# Antibody variants against a polymerase beta nucleotidyltransferase domain-containing protein

The target was a polymerase beta nucleotidyltransferase domain-containing protein from Bacteroidota.

Target sequence, possibly a single domain: MSDKSEYGLLVEDLELIISILEKNDRIKEIVLFGSRAKGNYSDGSDIDLALKGDNLELRDLTNVKIDLDGLLIPNKIDLVIFNRITEKALIEHIQRVGIVLYKRV

Starting antibody Fv, numbered sequentially along each chain: VH: EVQLQQSGAELVRAGSSVKMSCKASGYSFIYYPMNWVKQRPGQGLEWIGYISALKDITKYNEKFKGKTTLTVDKSSSTAYMQLRSLTSEDSAVYFCARNNLRGNLLGFAYWGQGTTLTVSS VL: DIQMTQTTSSLSASLGDRVTISCRASQDISNYLNWYQQKPDGTVKLLIYYANRLQSGVPSRFSGSGSGTDYSLTISNLEQEDIATYFCQQSDSLPATFGGGTKLEIK

In silico complex, binder last:
């Protein structure tokens, strides 16, 4: 029936999230980071996603956030655009422990 | 426990076709693409293609387009690969291999045991 | 197609040694580089994915490094069970392609 959790999340939920993000052709990679990527999450932990792609802008996040808010998933989904991150520690965290959930081929 | 059980060895005549299977268990079959890999002695490993049951998408290495057909049976959690117009060049071990969680081609986390195909003239 | 080159086709080392196996891509593959172990009986196992991520269940004596076009697999404290052929594989673009393999023997 339902696959078990990956990173504390149902596989169906991950597929719904990725399917929404995948609709934007400018999004080339989706990278999970934060506690779920490190393995120290709880059930209520946020779903932290870094987006990589060609010339991603804040407007690319607006439409997908609306669609993501329509999902029946209790966790908060936090999106960041990787190339807009200025904090070195966050960049290094994502590079060190980030888990690529999707890569457009 | 994720397992990929492949069908047994095949000995077939040149010019014929063969269809081999890869039965998956221990996970929800449709959420993970199934890959196929060819290994000839001395030729290394070649990626043939993958099939996504969820998205109903098949991708082929151009080298194997016209040679292979990938299909799935969702109800039995079984992937199939058919090879046509067999020649001695098709004699090899063929593996099925499952991706990590939908990571496209970010590592094949689980492999079947391989199916040996011998093509005789 | 992206060509993957493992220039060392075979390698001998002693138990307890540290060995490094190299892999070069014909273009930048952005850390989409995986390492596999194939035992003499033909069984294949993923060791490292995304250049340096250790697959679950794989001993920590295996590690990956590199970026761009140049990647390496390091095996520290070599054990008898590490007799195998090691393949790199890029997953940056289709078709996925493999290196020619490096056969490791223990003397």
């Amino acid at each position: 029936m339902s696959d078990k959790s990956e990173y504390g999340l149902l596989v169906e939920d991950l597929e719904l999230i990725i399917s929404i993000l995948e609709k934007n052709d400018r999004i080339k990679e989706i990278v999970l980071f934060g506690s779920r990527a490190k393995g120290n999450y709880s059930d209520g932990s946020d779903i932290d996603l870094a987006l990589k792609g060609d010339n991603l802008e804040l407007r690319d996040l607006t439409n997908v956030k609306i669609d993501l808010d329509g999902l029946l998933i209790p966790n908060k989904i936090d999106l960041v655009i990787f190339n807009r991150i200025t904090e070195k520690a966050l960049i290094e965290h994502i590079q060190r422990v980030g888990i690529v959930l999707y890569k457009r081929v | 426990e994720v397992q990929l059980q492949q069908s047994g060895a095949e000995l077939v005549r040149a010019g014929s076709s063969v269809k081999m299977s890869c039965k998956a268990s221990g996970y929800s079959f449709i959420y993970y693409p199934m890959n196929w890999v060819k290994q000839r002695p001395g030729q290394g490993l070649e990626w043939i293609g993958y099939i996504s049951a969820l998205k109903d998408i098949t991708k082929y290495n151009e080298k194997f387009k016209g040679k292979t057909t990938l299909t799935v049976d969702k109800s039995s959690s079984t992937a199939y690969m058919q090879l046509r117009s067999l020649t001695s060049e098709d004699s090899a071990v063929y593996f099925c291999a499952r991706n990590n969680l939908r990571g496209n081609l970010l590592g094949f986390a689980y492999w079947g045991q391989g199916t040996t195909l011998t093509v005789s003239s | 197609d992206i060509q993957m080159t493992q220039t060392t086709s075979s390698l001998s080392a002693s138990l307890g040694d540290r060995v490094t196996i190299s892999c070069r891509a014909s273009q930048d593959i952005s850390n989409y580089l995986n390492w596999y172990q194939q035992k003499p009986d033909g069984t294949v196992k993923l060791l490292i994915y995304y250049a340096n991520r250790l697959q679950s269940g794989v001993p920590s004596r295996f590690s990956g490094s590199g970026s761009g076009t140049d990647y390496s697999l390091t095996i520290s404290n070599l054990e008898q069970e590490d007799i195998a052929t090691y393949f790199c594989q890029q997953s940056d673009s289709l078709p996925a392609t493999f290196g020619g393999g490096t056969k490791l023997e223990i003397k």

All structures and binding outcomes here are computed predictions, with no measurements behind them.

## Variant 1

The changes were heavy-chain Y32R+L101F and light-chain Y50V+R53E. Heavy-chain Y32 had hydrogen-bonded to target E6, and heavy-chain L101 lay against V11. Light-chain Y50 rested on target V100, while R53 touched V97 and hydrogen-bonded to the R96 and G98 backbone.

With these changes, the antibody likely ranked below the starting design as a binder. No reliable pose emerged, though glutamate could not have donated arginine's hydrogen bonds.

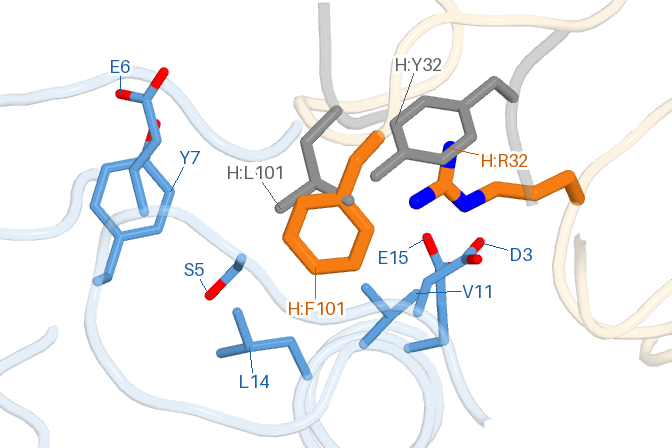
Heavy-chain Y32R+L101F near target E6 and V11, with old side chains gray, new ones orange and target residues blue. In every panel, a dashed line is a polar contact in that particular model; some don't hold up in repeat predictions, and the text doesn't count them.

## Variant 2

Heavy-chain L54F+R102Y+G103P replaced a leucine touching target E15, an arginine that salt-bridged E15 and touched I18, and a glycine without a steady partner.

The variant showed improved predicted binding and became the best design so far. Heavy-chain F54 stayed on E15, Y102 settled against target Y7 and V11, and P103 made no lasting contact. Heavy-chain S28 gained a hydrogen bond to the target M1 backbone. Aromatic packing may have outweighed the lost salt bridge.

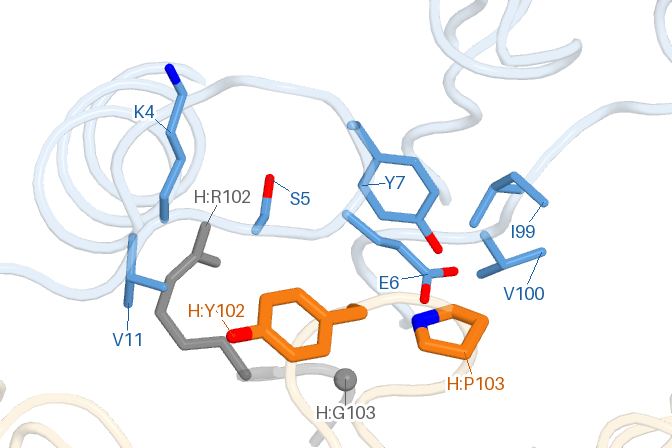
Heavy-chain R102Y+G103P near target Y7 and V11.

## Variant 3

Heavy-chain Y31K+F54N came with light-chain Y50W. Y31 had covered target V11, E12 and E15, F54 touched E15, and Y50 touched V100.

Once these were introduced, the predicted verdict was severe impairment. The complex could not be placed confidently; perhaps the acidic helix needed rings across its surface more than an opposite charge.

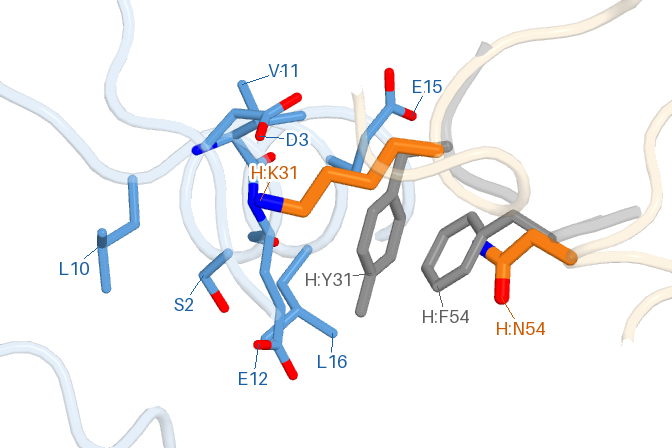
Heavy-chain Y31K+F54N near target V11, E12 and E15.

## Variant 4

Heavy-chain S28G+Y31R and light-chain Y50F revisited Y31 and Y50, and altered a serine that hydrogen-bonded to target D3 and the M1 backbone.

The model suggested much lower affinity than before, and offered no dependable pose. Losing both the serine hydroxyl and the Y31 ring could have loosened the first heavy-chain loop's hold.

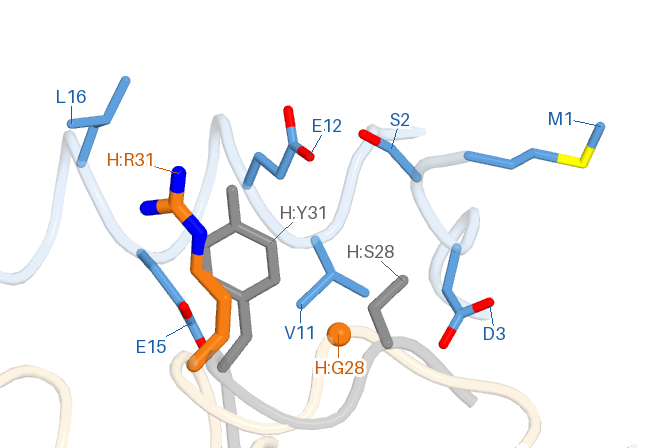
Heavy-chain S28G+Y31R near target M1, D3 and E12.

## Variant 5

Heavy-chain P103A+N104H changed residues with no regular target contact. Alongside them, light-chain D92A+L94E replaced an aspartate holding target K103 by a salt bridge and backbone hydrogen bond, and a leucine against V105.

The best design so far was predicted to remain much the better binder. The variant's pose was unresolved, but alanine cannot pair with lysine's charge, and glutamate is a poor partner for valine.

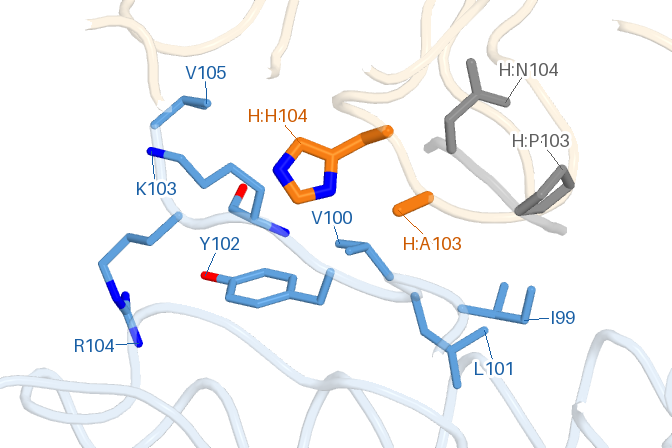
Heavy-chain P103A+N104H near target residues I99 to V105.

## Variant 6

Heavy-chain S28K+Y31R+P103N put positive charges where S28 met target M1 and D3 and Y31 met V11, E12 and E15. P103 had no steady partner.

Relative to the best design so far, this probably bound far worse. No convincing pose appeared, again suggesting that added positive charge could not replace the existing fit.

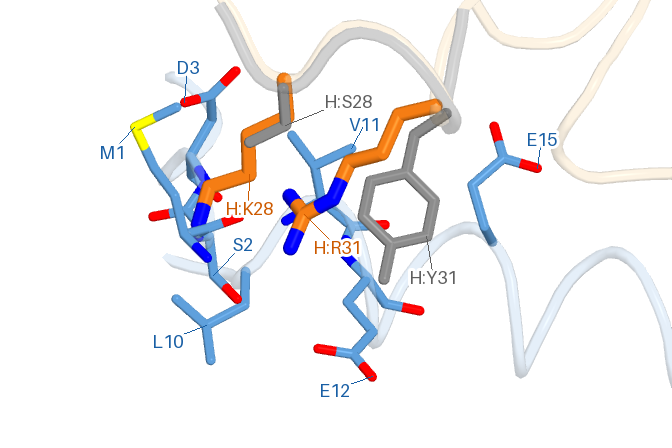
Heavy-chain S28K+Y31R near target D3, E12 and E15.

## Variant 7

Among heavy-chain I57E+N100G+L105R+G107S, only L105 had a consistent contact, against target Y102.

With these changes, the antibody likely ranked above the best design so far, and it took that place. Heavy-chain R105 formed a salt bridge with target E15, while the other new residues made no stable contacts. Restoring the charge partner E15 lost in variant 2 plausibly helped, although this change was never tested alone.

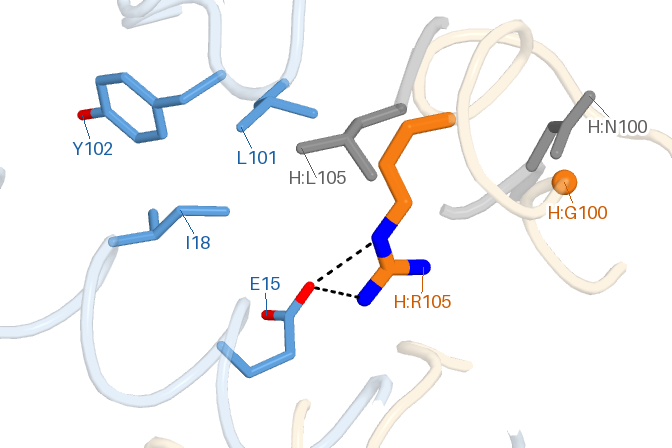
Heavy-chain N100G+L105R near target E15, I18 and Y102.

## Variant 8

Heavy-chain P33W joined light-chain S91G+A96V. S91 had only grazed target K103 and V105, and the other two lacked steady contacts.

The variant showed improved predicted binding and was carried forward. None of the new residues engaged the target consistently. Heavy-chain R105 gained a hydrogen bond to the target L101 backbone, while light-chain Y32 lost its bond to E29. These contacts hardly explained the gain; the loops may have been reshaped.

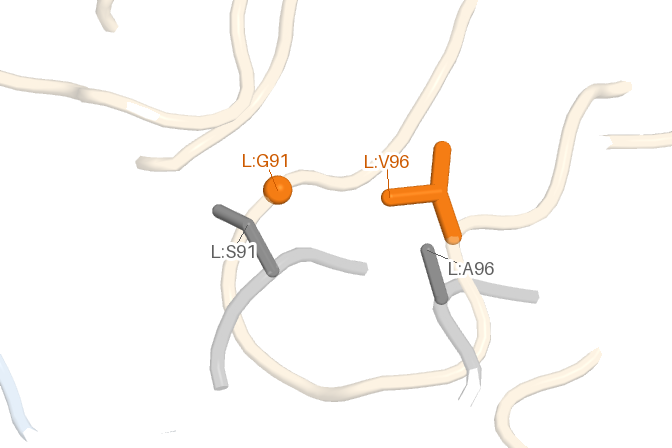
Light-chain S91G+A96V, with no target residue close enough to draw.

## Variant 9

Heavy-chain Y31D was combined with light-chain Y32F+R53E. At this stage Y31 lay across target E12 and E15, Y32 leaned on K103, and R53 just brushed I99.

The predicted verdict was severe impairment, with no trustworthy pose. Aspartate probably faced repulsion from the glutamates, besides lacking the ring's packing surface.

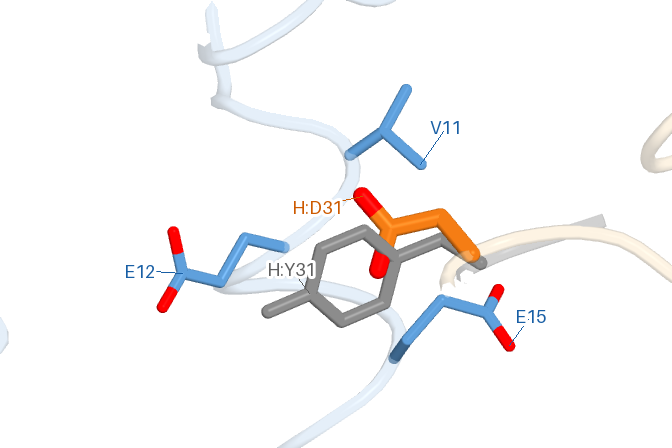
Heavy-chain Y31D near target V11, E12 and E15.

## Variant 10

Heavy-chain K55Y and light-chain D92W+L94E replaced the salt-bridge partners of target E22 and K103, and the leucine on V105.

The model suggested far lower affinity and could not settle on a pose. Neither aromatic residue could supply the charge it replaced, a plausible cost at both sites.

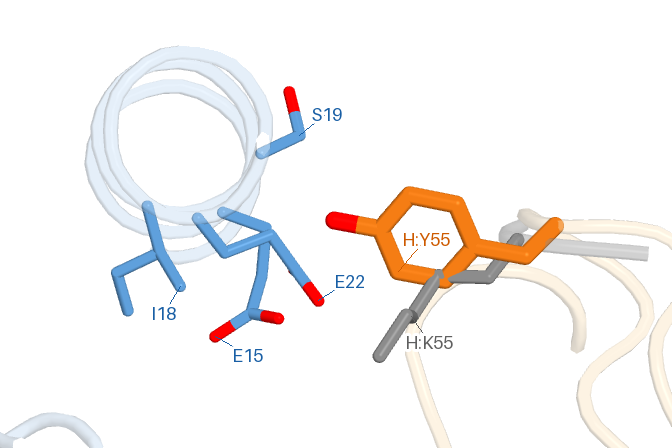
Heavy-chain K55Y near target S19 and E22.

## Variant 11

Heavy-chain S28L+Y50Q+Y102S altered the serine on target M1 and D3, a tyrosine skimming V105, and Y102. That ring now nestled among target Y7, L14, I18 and L101 and hydrogen-bonded to E15.

The best design so far was expected to remain by far the better binder. The variant adopted a different pose, with heavy-chain L28 on target L16 and neither Q50 nor S102 in steady contact. Serine was presumably too small to fill the hydrophobic patch.

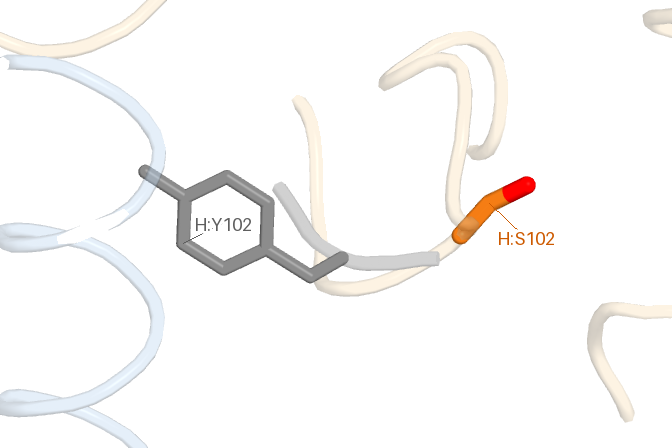
Heavy-chain Y102S, with no target residue close enough to draw.

## Variant 12

Heavy-chain F54Y+K55R+Y102R+R105P changed F54 on target E15, L16 and S19, K55 on E22, Y102 in its hydrophobic patch, and R105 on E15 and the L101 backbone.

Relative to the best design so far, this probably bound much worse. In a shifted pose, heavy-chain R55 salt-bridged target E15 and E22, and R102 paired with E15. Y54 kept only E15, and P105 scarcely reached K103. Salt bridges apparently could not compensate for the lost packing and backbone bond.

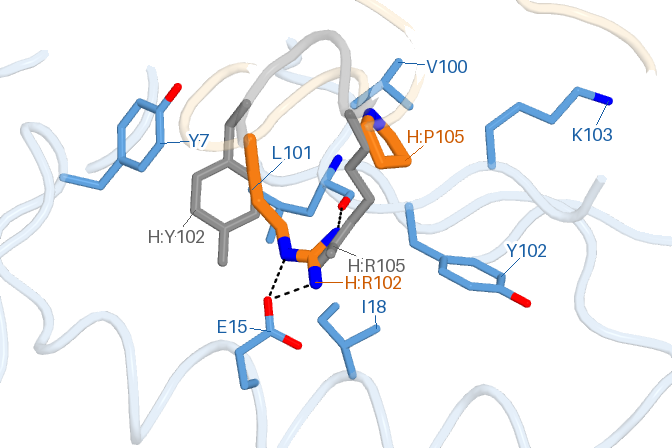
Heavy-chain Y102R+R105P near target Y7, E15, I18 and L101.

## Variant 13

Heavy-chain S28R+Y31H came with the light-chain framework change Y49K. S28 had held target M1 and D3, Y31 covered E12 and E15, and Y49 grazed E6.

With these changes, the antibody likely ranked far below the best design so far. The pose moved, leaving R28 and K49 without stable partners and H31 just brushing target S19. Heavy-chain Y32, R98 and L101 picked up target E15, but heavy-chain Y32 lost D3 and F54 lost E15 and L16. The first heavy-chain loop seemed to have slipped its anchor.

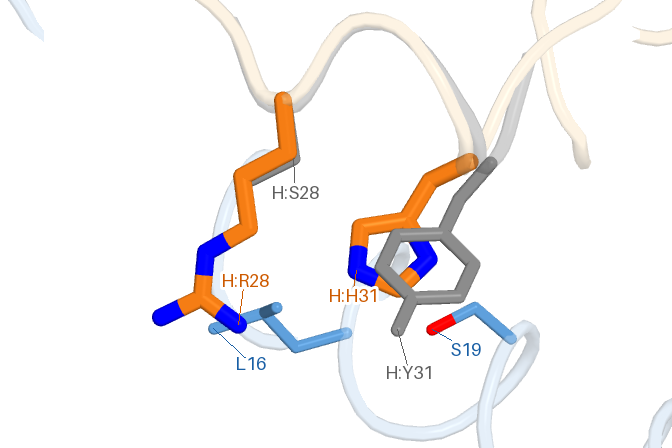
Heavy-chain S28R+Y31H near target L16 and S19.

## Variant 14

Heavy-chain K55N+L101W+L106Y replaced the lysine paired with target E22, a leucine on V11, and another lightly touching V105.

The variant showed sharply reduced predicted binding, with no reliable pose. Asparagine removed the charge, and the larger rings may have crowded the interface.

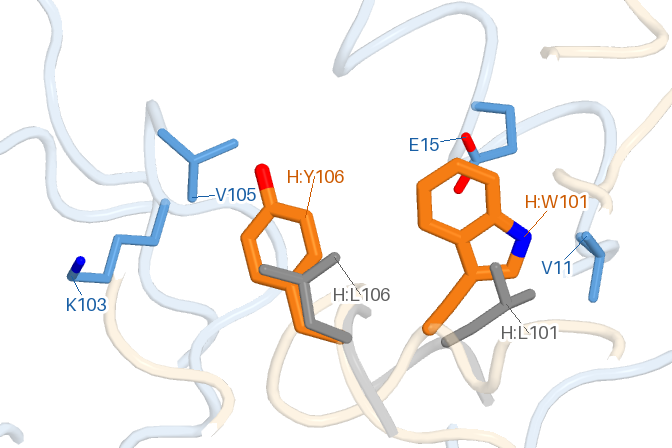
Heavy-chain L101W+L106Y near target V11 and V105.

## Variant 15

Heavy-chain S28Y+K55N+R105W replaced residues bonded to target M1 and D3, to E22, and to E15 and the L101 backbone, respectively.

The predicted verdict was severe impairment. The pose was uncertain, but removing the serine and both positive charges probably sacrificed too much polar anchoring.

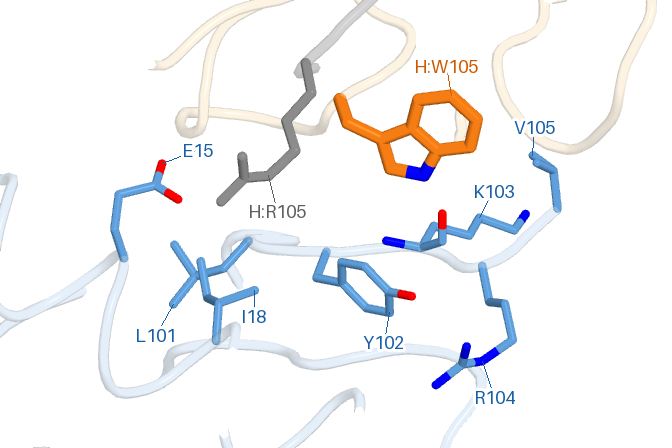
Heavy-chain R105W near target E15, I18 and L101.

## The final design and what the target favored

Variant 8 was the best overall, predicted to bind far better than the start and with a confidently modelled interface. It carried heavy-chain P33W+L54F+I57E+N100G+R102Y+G103P+L105R+G107S and light-chain S91G+A96V.

Final sequence: VH: EVQLQQSGAELVRAGSSVKMSCKASGYSFIYYWMNWVKQRPGQGLEWIGYISAFKDETKYNEKFKGKTTLTVDKSSSTAYMQLRSLTSEDSAVYFCARNGLYPNRLSFAYWGQGTTLTVSS VL: DIQMTQTTSSLSASLGDRVTISCRASQDISNYLNWYQQKPDGTVKLLIYYANRLQSGVPSRFSGSGSGTDYSLTISNLEQEDIATYFCQQGDSLPVTFGGGTKLEIK

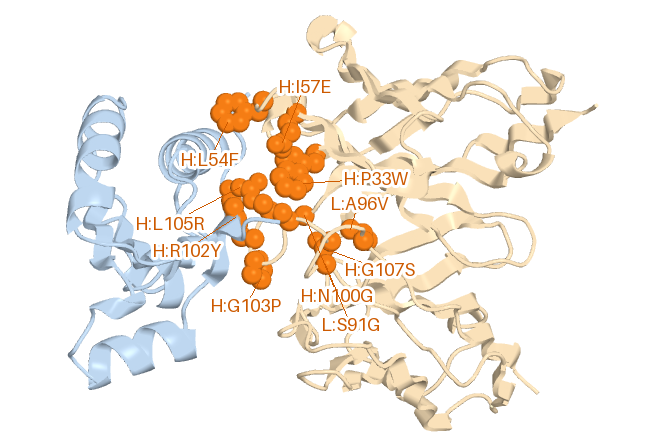
The final complex, with the target pale blue, the antibody pale orange and changed side chains as orange spheres.

Because changes always came in groups, individual preferences remain inferences. The predictions favored heavy-chain aromatics along the target helix: Y31 over E12 and E15, F54 over E15, L16 and S19, and Y102 among Y7, L14, I18 and L101. Heavy-chain Y32 and L101 covered target V11, and the small, polar S28 held M1 and D3.

Charge was favored at particular sites: heavy-chain K55 opposite target E22, heavy-chain R105 opposite E15, and light-chain D92 opposite K103. Beside that last pair, light-chain Y32 and L94 provided packing for target K103 and V105.

The predictions argued against removing those charges, replacing heavy-chain S28, or trading heavy-chain Y31 or Y102 for charged or smaller residues, even where nearby glutamates made a positive charge look attractive.